User: The target is subunit A of an archaeal glutamine-hydrolyzing GMP synthase: MNIAISQRVIKKDKATDYDALEQDYAEYYGRFGITLVPVPNKTGDAGKFIEGLGIKGIILSGGNDVNPELYGQKAEKEKDVAPARDVMEGKLLEIAAQKNIPVLCECRGMQFLNVHFGGSIVRRALEEGRTAMRHVGTMHEVEIVDAAAAKYLGMGKAEVNSYHNNCISKEGLAKPLRIFAQSRDGMVEGAYHPKLPFAAVLWHPERKPHESKINRMLVDAFVRRELFWQ

The starting design is a 119-residue nanobody: QVQLVESGGGLVQAGGSLRLSCAASGSISSFKVAGWYRQAPGKQRELVATIDRYGFPDYADSVKGRFTISRDNAKNTVYLQMNSLKPEDTAVYYCRHGLNYDEDSPSYWGQGTQVTVSS

The predicted pose of the binder on its target:
Amino acid sequence: MNIAISQRVIKKDKATDYDALEQDYAEYYGRFGITLVPVPNKTGDAGKFIEGLGIKGIILSGGNDVNPELYGQKAEKEKDVAPARDVMEGKLLEIAAQKNIPVLCECRGMQFLNVHFGGSIVRRALEEGRTAMRHVGTMHEVEIVDAAAAKYLGMGKAEVNSYHNNCISKEGLAKPLRIFAQSRDGMVEGAYHPKLPFAAVLWHPERKPHESKINRMLVDAFVRRELFWQ
Amino acid sequence: QVQLVESGGGLVQAGGSLRLSCAASGSISSFKVAGWYRQAPGKQRELVATIDRYGFPDYADSVKGRFTISRDNAKNTVYLQMNSLKPEDTAVYYCRHGLNYDEDSPSYWGQGTQVTVSS
């Protein structure tokens, strides 16, 4: 099954930008019979890329900061924005909406999905006192607040990893999106679109622990077009 | 430079219908949310309805079931069909195209169109 995946931009020097995909993505998603197809951020025709390669789904990966100007804020301290990536991911979501292609977003990918539908991001939430929880380099509990998701997953709570400083408040969640998971301090950790086959988590399924039940069940549902991806 | 031109306002009897239109001139591709707001005399401006570029709407509770927002992306036009109008719907109606759902975010606003519902 060919699944397109977005790539982060690495800026090694002032002259050269590289598209890159962390090795954990291929290792983890390969367990589900997925062949990842990295999307070049500067391809000329994303539609032909998707159709010409028989793409059955799209993953929006983690990494880079979402450009704050996309949600109406100035880029003051963000040094890892990637405008070419922002443009490409917007095109991929538009194509997926038009063609009903399932999308799984993770970490930065969830932040981008939210902004794409008109939401906003709470930047550097811990440093600015907007959350009591540390969200970088930790494990934390999420509550599954969507009844159908809790029934499908067979759980009301799960432990997930956290590698992000930027958060999504309930007020900042785009109105078309619905919450399915939240952190203890009430920040949005998982969301989906009720009419499009799009769902997102703010954690990294491809990173440790690899034995996570919630991650296996979510990726299985994505591959099988179940739960949020019907 | 984007300009929003509203039309379709007027005087109508209670129980009647009106259809507002908001045509955008210029590029609004970076703006993710369109909507209608209203302001009655002596009141704060309030949200009536929003719609995203994919056509997914949201409504204020006071208008659910009576009003329908829609859009035609080819014509760059947003519509508000107002049915079962009540005197309390009397207001100036403003069209908005905004970057996000926060009305204080970067936005274009129309000049407004008057809707008057007589009892």
């Amino acid at each position: 099954m060919n699944i397109a995946i977005s790539q982060r931009v690495i800026k090694k020097d002032k002259a050269t930008d590289y598209d890159a995909l962390e090795q954990d993505y291929a290792e983890y998603y390969g367990r589900f019979g997925i062949t990842l197809v990295p999307v070049p951020n500067k391809t000329g025709d994303a539609g032909k890329f998707i159709e010409g390669l028989g793409i059955k789904g799209i993953i929006l990966s983690g990494g880079n900061d979402v450009n704050p100007e996309l949600y109406g804020q100035k880029a003051e301290k963000e040094k890892d924005v990637a405008p070419a990536r922002d443009v490409m991911e917007g095109k991929l979501l538009e194509i997926a909406a038009q063609k009903n292609i399932p999308v799984l977003c993770e970490c930065r990918g969830m932040q981008f999905l939210n902004v794409h539908f008109g939401g906003s991001i709470v930047r550097r939430a811990l440093e600015e006192g907007r959350t009591a929880m540390r969200h970088v380099g930790t494990m934390h509990e999420v509550e599954i607040v969507d009844a159908a998701a809790a029934k499908y997953l067979g759980m009301g709570k799960a432990e997930v990893n956290s590698y992000h400083n930027n958060c999504i408040s309930k007020e900042g969640l785009a109105k078309p999106l619905r919450i399915f998971a939240q952190s203890r301090d009430g920040m949005v950790e998982g969301a989906y679109h009720p009419k499009l086959p799009f769902a997102a988590v703010l954690w990294h399924p491809e990173r440790k622990p690899h034995e996570s039940k919630i991650n296996r069940m979510l990726v299985d549902a994505f591959v099988r077009r179940e739960l949020f991806w019907q | 430079q984007v300009q929003l031109v509203e039309s379709g306002g007027g005087l109508v009897q209670a129980g009647g219908s009106l259809r507002l239109s908001c045509a955008a001139s210029g590029s609004i591709s970076s703006f993710k949310v369109a909507g209608w707001y209203r302001q009655a005399p002596g009141k704060q401006r309030e949200l009536v309805a929003t719609i995203d570029r994919y056509g997914f709407p949201d409504y204020a509770d006071s208008v659910k079931g009576r009003f329908t927002i829609s859009r035609d992306n080819a014509k760059n036009t947003v519509y508000l069909q107002m049915n079962s109008l009540k005197p309390e719907d009397t207001a100036v109606y403003y069209c908005r195209h905004g970057l996000n759902y926060d009305e204080d975010s970067p936005s274009y606003w129309g000049q407004g169109t008057q809707v008057t519902v007589s009892s």

How does it sit on the target?

Model: All three CDRs meet a patch of helices and loops. In CDR1, Lys32 reaches the backbone of target Leu70. In CDR2, Tyr54 lies against the helices around target His116, Phe56 rests by target Lys195, and Asp58 forms a salt bridge with target Lys175. CDR3 spans target Tyr71, Gly118 and Pro176 using Leu99, Asn100 and Tyr101, while its Pro106 touches target Gly72.

Numbering is sequential along each chain and follows no antibody scheme. Structures and effects alike come from computing and comparing predicted complexes, with nothing measured. Each mutant is judged against the parent sequence, the best design up to that point.

User: What does L99S do in CDR3?

Model: Predicted binding is reduced. Binder Leu99 packs against target Leu70 and Tyr71, whereas serine only grazes them and nearby glycines. A small polar side chain probably covers this hydrophobic patch too poorly.

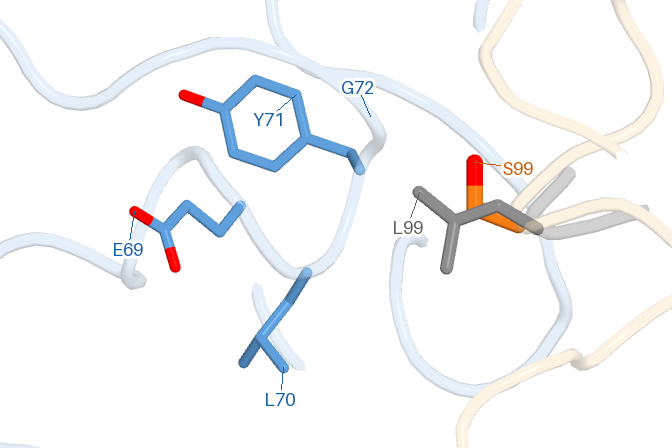
L99S beside target Leu70 and Tyr71, with the old side chain in gray, the new one in orange and target residues in blue. Here and below, any dashes link polar atoms that lie close in one sampled model; a bond that most other predictions lack is treated as absent in the text.

User: And F31L in CDR1?

Model: It is expected to help, and this mutant becomes the parent sequence. Neither phenylalanine nor leucine keeps a steady contact with the target, so the contacts do not explain the gain. An indirect effect on the shape of CDR1 is possible.

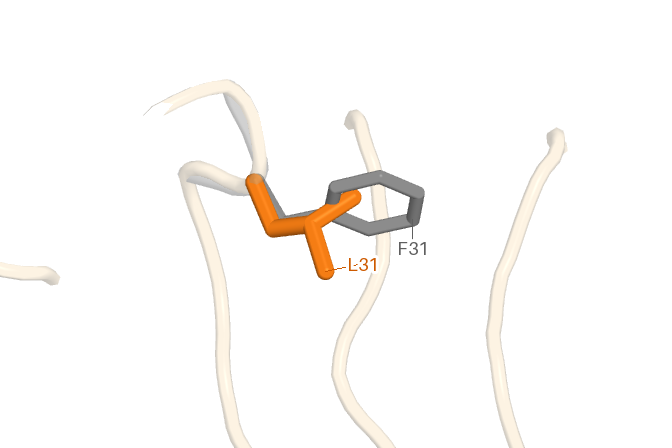
F31L, with no target residue near enough to be drawn.

User: What about Y54F in CDR2?

Model: The substitution is predicted to be strongly deleterious. Binder Tyr54 nestles against target Glu94, Ala97, His116 and Phe117 and hydrogen-bonds to that histidine. With phenylalanine, the nanobody cannot be placed reliably on the target. Only the hydroxyl is removed, which suggests that the hydrogen bond helps anchor the complex.

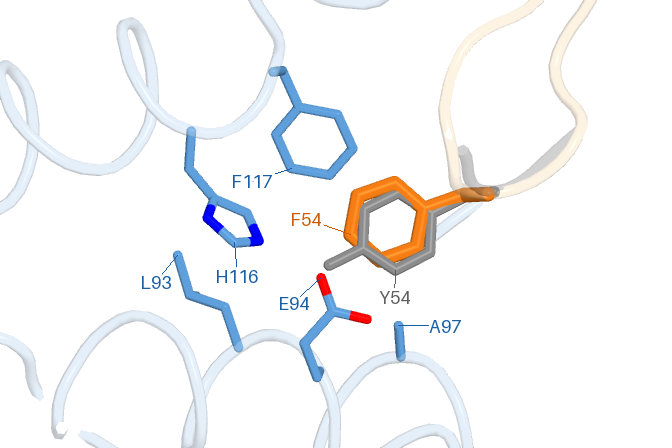
Y54F among target Glu94, Ala97, His116 and Phe117.

User: How does K32N fare in CDR1?

Model: It is expected to hurt. Binder Lys32 hydrogen-bonds to the backbone of target Leu70 and lies along target Val115, His116 and Gly118. Asparagine bonds to the target's Val115 backbone instead, and binder Arg53 gains packing against target His116. These contacts apparently cannot replace what lysine's length and charge provide.

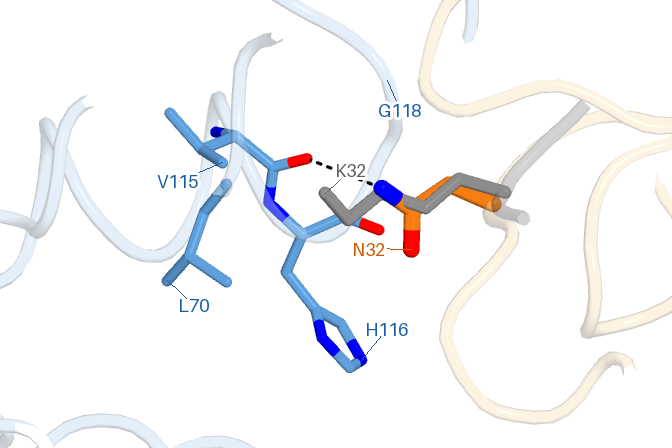
K32N with target Leu70, Val115, His116 and Gly118.

User: What happens with S30R in the same loop?

Model: Predicted binding is essentially unchanged, and the parent sequence keeps Ser30. Neither side chain engages the target consistently, so the added bulk and charge probably have little to act on.

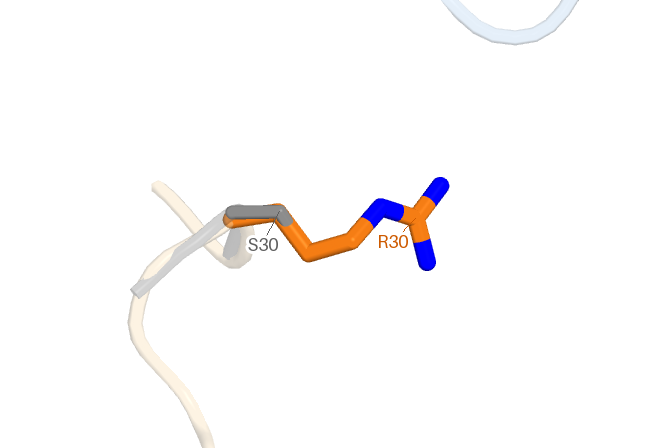
S30R, with no target residue close enough to show.

User: And T50V in CDR2?

Model: This is predicted to be neutral, so binder Thr50 stays. Threonine and valine are similar in shape, and both merely brush target Lys175. The hydroxyl seems to contribute little here.

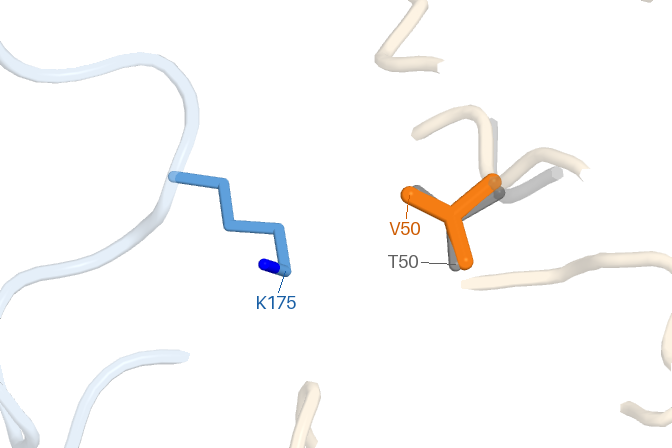
T50V near target Lys175.

User: What does R53Y do in that loop?

Model: It reduces predicted binding. In the current parent sequence, Arg53 forms a salt bridge with target Glu94 and a hydrogen bond to target His116. Tyrosine makes neither and only skims the glutamate, while binder Tyr101 loses contact with target Ala174. An uncharged ring is probably a poorer partner for this acidic spot.

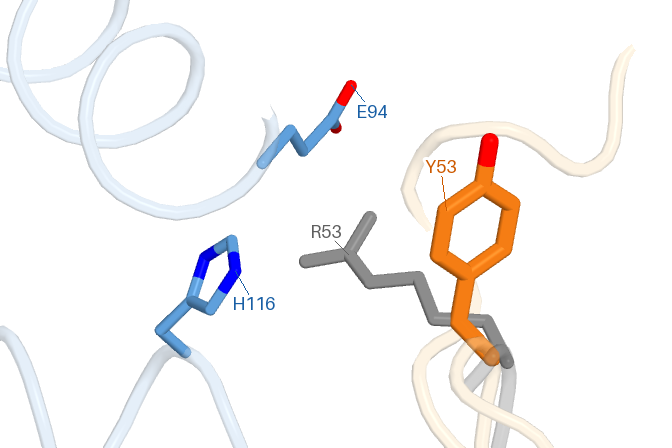
R53Y beside target Glu94 and His116.

User: Back in CDR3, what about L99K?

Model: Lysine is expected to hurt. It trades leucine's packing against target Leu70 and Tyr71 for a hydrogen bond to the backbone of target Glu69. Binder Tyr54, Asn100 and Pro106 also lose their packing with target Glu94, Gly118 and Gly72, respectively. Taken with the serine mutant, this suggests that a hydrophobic side chain suits the position.

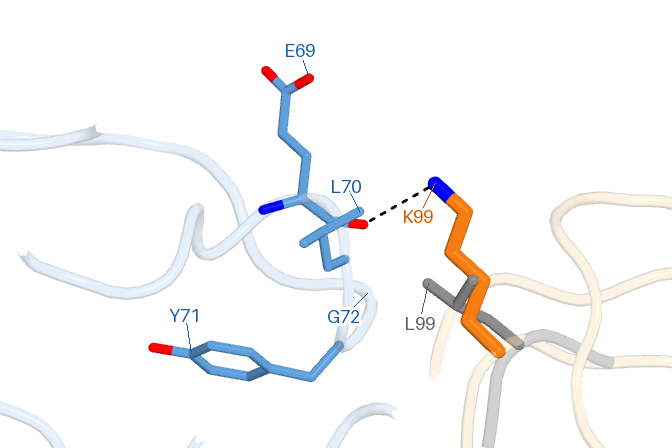
L99K with target Glu69, Leu70, Tyr71 and Gly72.

User: How does Y101F compare, also in CDR3?

Model: It is predicted to be deleterious. Both residues form a backbone-to-backbone hydrogen bond with target Gly118 and pack against target Gly118, Ala174, Lys175 and Pro176, so their own contacts do not explain the difference. Binder Asp58 does lose its packing against target Lys175, hinting that the hydroxyl helps organize that corner.

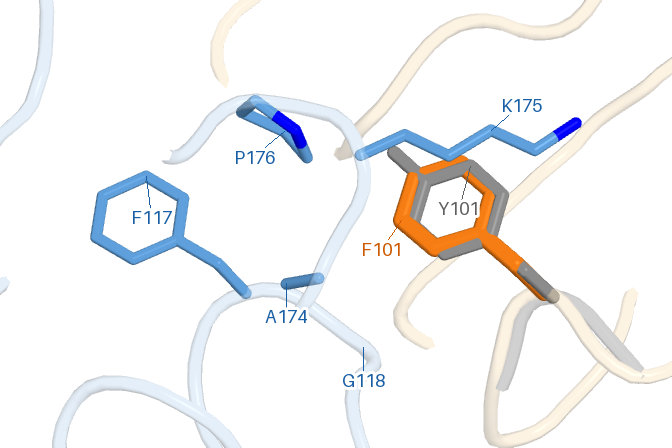
Y101F against target Gly118, Ala174, Lys175 and Pro176.

User: And N100Q, next door?

Model: Predicted binding is reduced. Glutamine keeps asparagine's hydrogen bond to the target's Tyr71 backbone and its contact with target Gly118. However, binder Tyr101 loses its backbone bond to that glycine and its packing against target Ala174. The extra methylene may nudge the loop out of position.

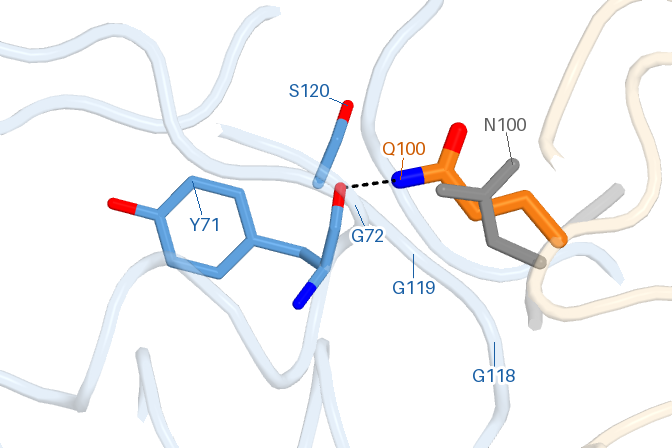
N100Q near target Tyr71, Gly118 and Gly119.

User: What is the effect of Y54Q?

Model: It is expected to hurt badly. Tyrosine's ring packing and its hydrogen bond to target His116 give way to a complex with no dependable predicted arrangement. Glutamine can form hydrogen bonds but has no ring, while phenylalanine offers the ring alone, so the site seems to need both features.

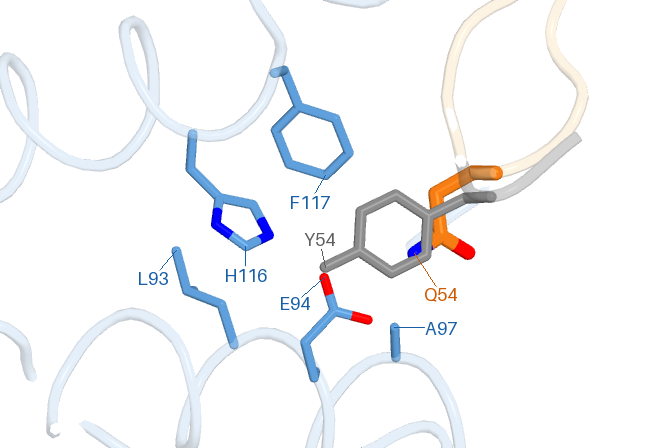
Y54Q with target Glu94, Ala97, His116 and Phe117.

User: What about K32H?

Model: Predicted binding is greatly reduced. Histidine touches target His116 and Gly118 and bonds to the backbone of the former, but gives up lysine's contacts with target Leu70 and Val115. Binder Tyr101 also parts from target Ala174. Like asparagine, this shorter, mostly neutral side chain probably cannot reach across to the target's Leu70 backbone.

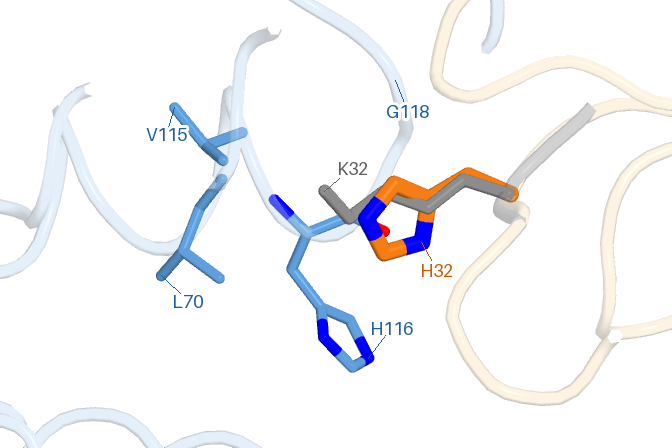
K32H beside target Leu70, Val115, His116 and Gly118.

User: How does N100H fare?

Model: This substitution is predicted to be highly deleterious. Where asparagine engages target Tyr71 and Gly118, histidine shifts to target Gly119 and Ser120, hydrogen-bonding to the serine. Binder Tyr101 loses its backbone bond to target Gly118 and its contact with target Ala174, and binder Asp58 stops packing against target Lys175. As with glutamine, a larger side chain appears to unsettle its neighbors.

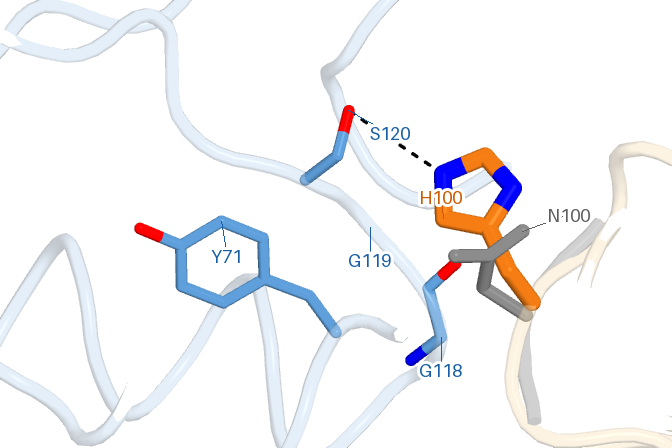
N100H with target Tyr71, Gly118, Gly119 and Ser120.

User: What does F56E do in CDR2?

Model: It is expected to hurt. Binder Phe56 rests on target His193, Lys195 and Leu196. Glutamate instead touches target Pro176 and Lys195 and forms a salt bridge with that lysine, while binder Tyr54 loses its packing against target Glu94. The new charge pair apparently does not repay the lost aromatic surface.

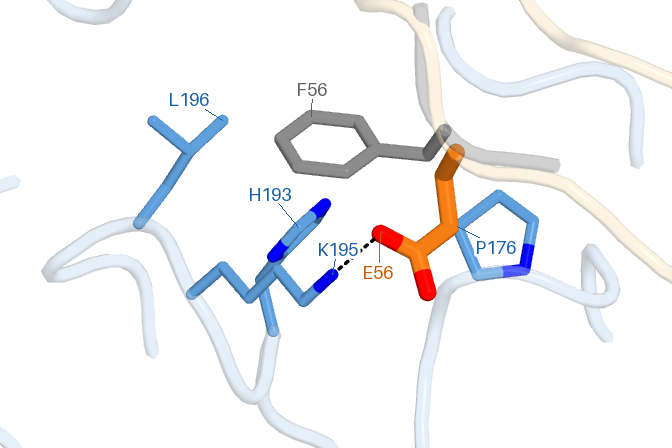
F56E near target Pro176, His193, Lys195 and Leu196.

User: And F56L?

Model: Leucine reduces predicted binding sharply. It too contacts target Pro176 and Lys195 while leaving target His193 and Leu196. Binder Asp52 gains contact with that proline, but binder Tyr54 and Asp58 lose their packing against target Glu94 and Lys175, respectively. Hydrophobicity alone seems insufficient without the ring's flat shape and reach, and glutamate may suffer less because its salt bridge partly compensates.

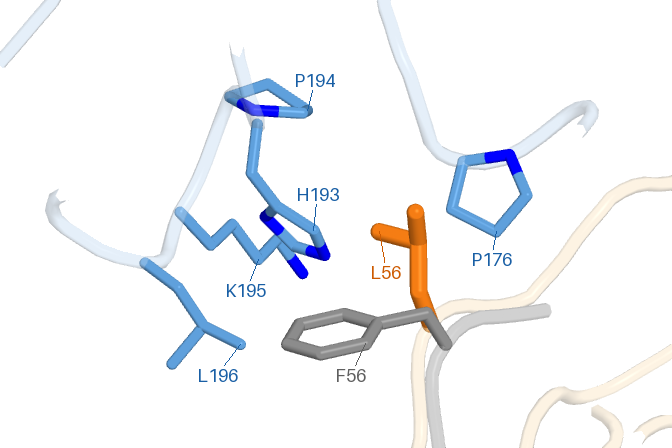
F56L among target Pro176, His193, Lys195 and Leu196.

User: What happens with R53D?

Model: It is predicted to be severely deleterious. Arginine bonds to target Glu94 and His116, whereas the aspartate mutant has no trustworthy placement from which to read contacts. Repulsion from the glutamate is a plausible cause, and would explain why reversing the charge costs more than removing it with tyrosine.

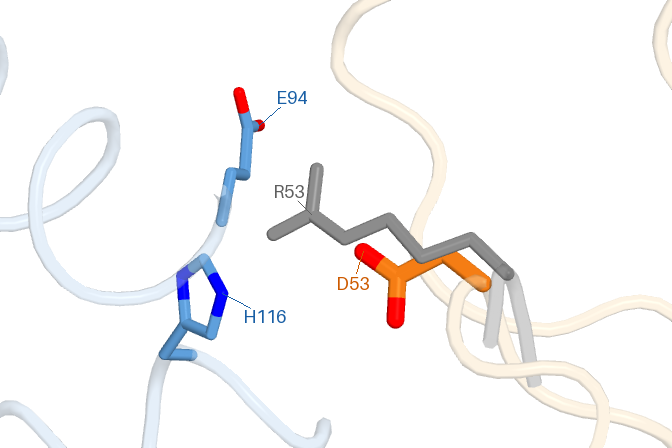
R53D laid onto the parent sequence's pose, with target Glu94 and His116.

User: What about N100T?

Model: Predicted binding is improved, and the substitution joins F31L in the parent sequence. Threonine gives up asparagine's hydrogen bond to the backbone of target Tyr71, packing against that residue and target Gly118. Binder Tyr101 keeps its backbone bond to the glycine, which the glutamine and histidine mutants both lose. A compact, branched side chain probably fills this space without displacing the loop.

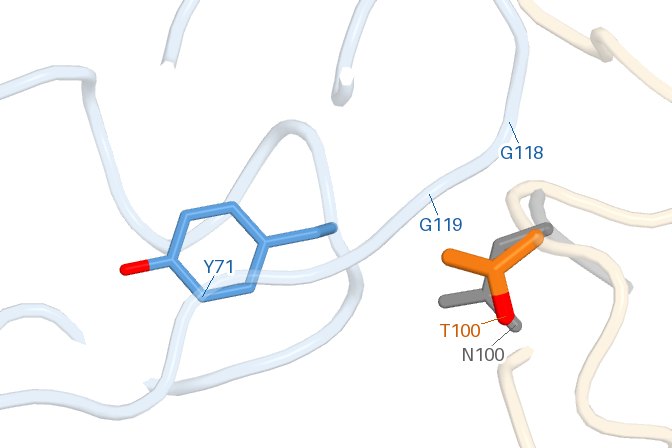
N100T beside target Tyr71, Gly118 and Gly119.

User: Which design is best overall?

Model: It is F31L+N100T, with a confidently modelled interface and predicted binding much improved over the start: QVQLVESGGGLVQAGGSLRLSCAASGSISSLKVAGWYRQAPGKQRELVATIDRYGFPDYADSVKGRFTISRDNAKNTVYLQMNSLKPEDTAVYYCRHGLTYDEDSPSYWGQGTQVTVSS

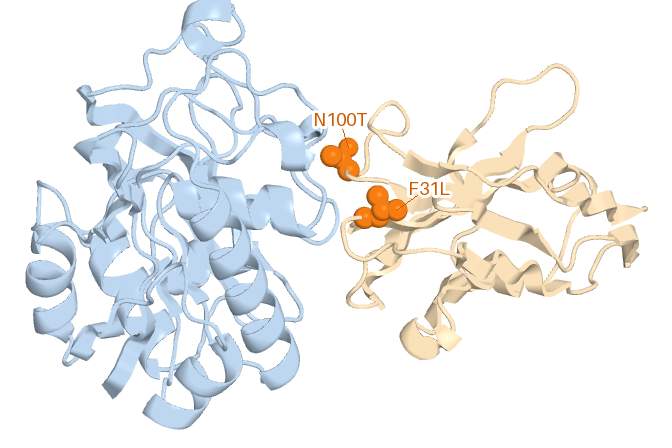
The whole final complex, with the target in pale blue, the binder in pale orange and the F31L+N100T side chains as orange spheres.

User: So what does this target want from a binder?

Model: The predictions favor three aromatic anchors on the binder: Tyr54, with both ring and hydroxyl, at target His116; Phe56 against target His193, Lys195 and Leu196; and Tyr101 over target Ala174 to Pro176, its backbone bonded to target Gly118. Long, positive side chains support them, with binder Lys32 reaching the target's Leu70 and Val115 backbone and binder Arg53 pairing with target Glu94. Binder Asp58 pairs with target Lys175, though no mutant tests it.

Elsewhere on the binder, the predictions prefer compact threonine at 100 and leucine at 31, away from direct contact. Leucine also beats serine and lysine at 99, although it is not among the final design's main contacts. Positions 30 and 50 tolerate the substitutions tried.

The predictions argue against shortening Lys32, removing or reversing the charge at 53, stripping a ring or hydroxyl from the anchors, and enlarging position 100. In these mutants, a new hydrogen bond or salt bridge does not make up for the packing lost alongside it.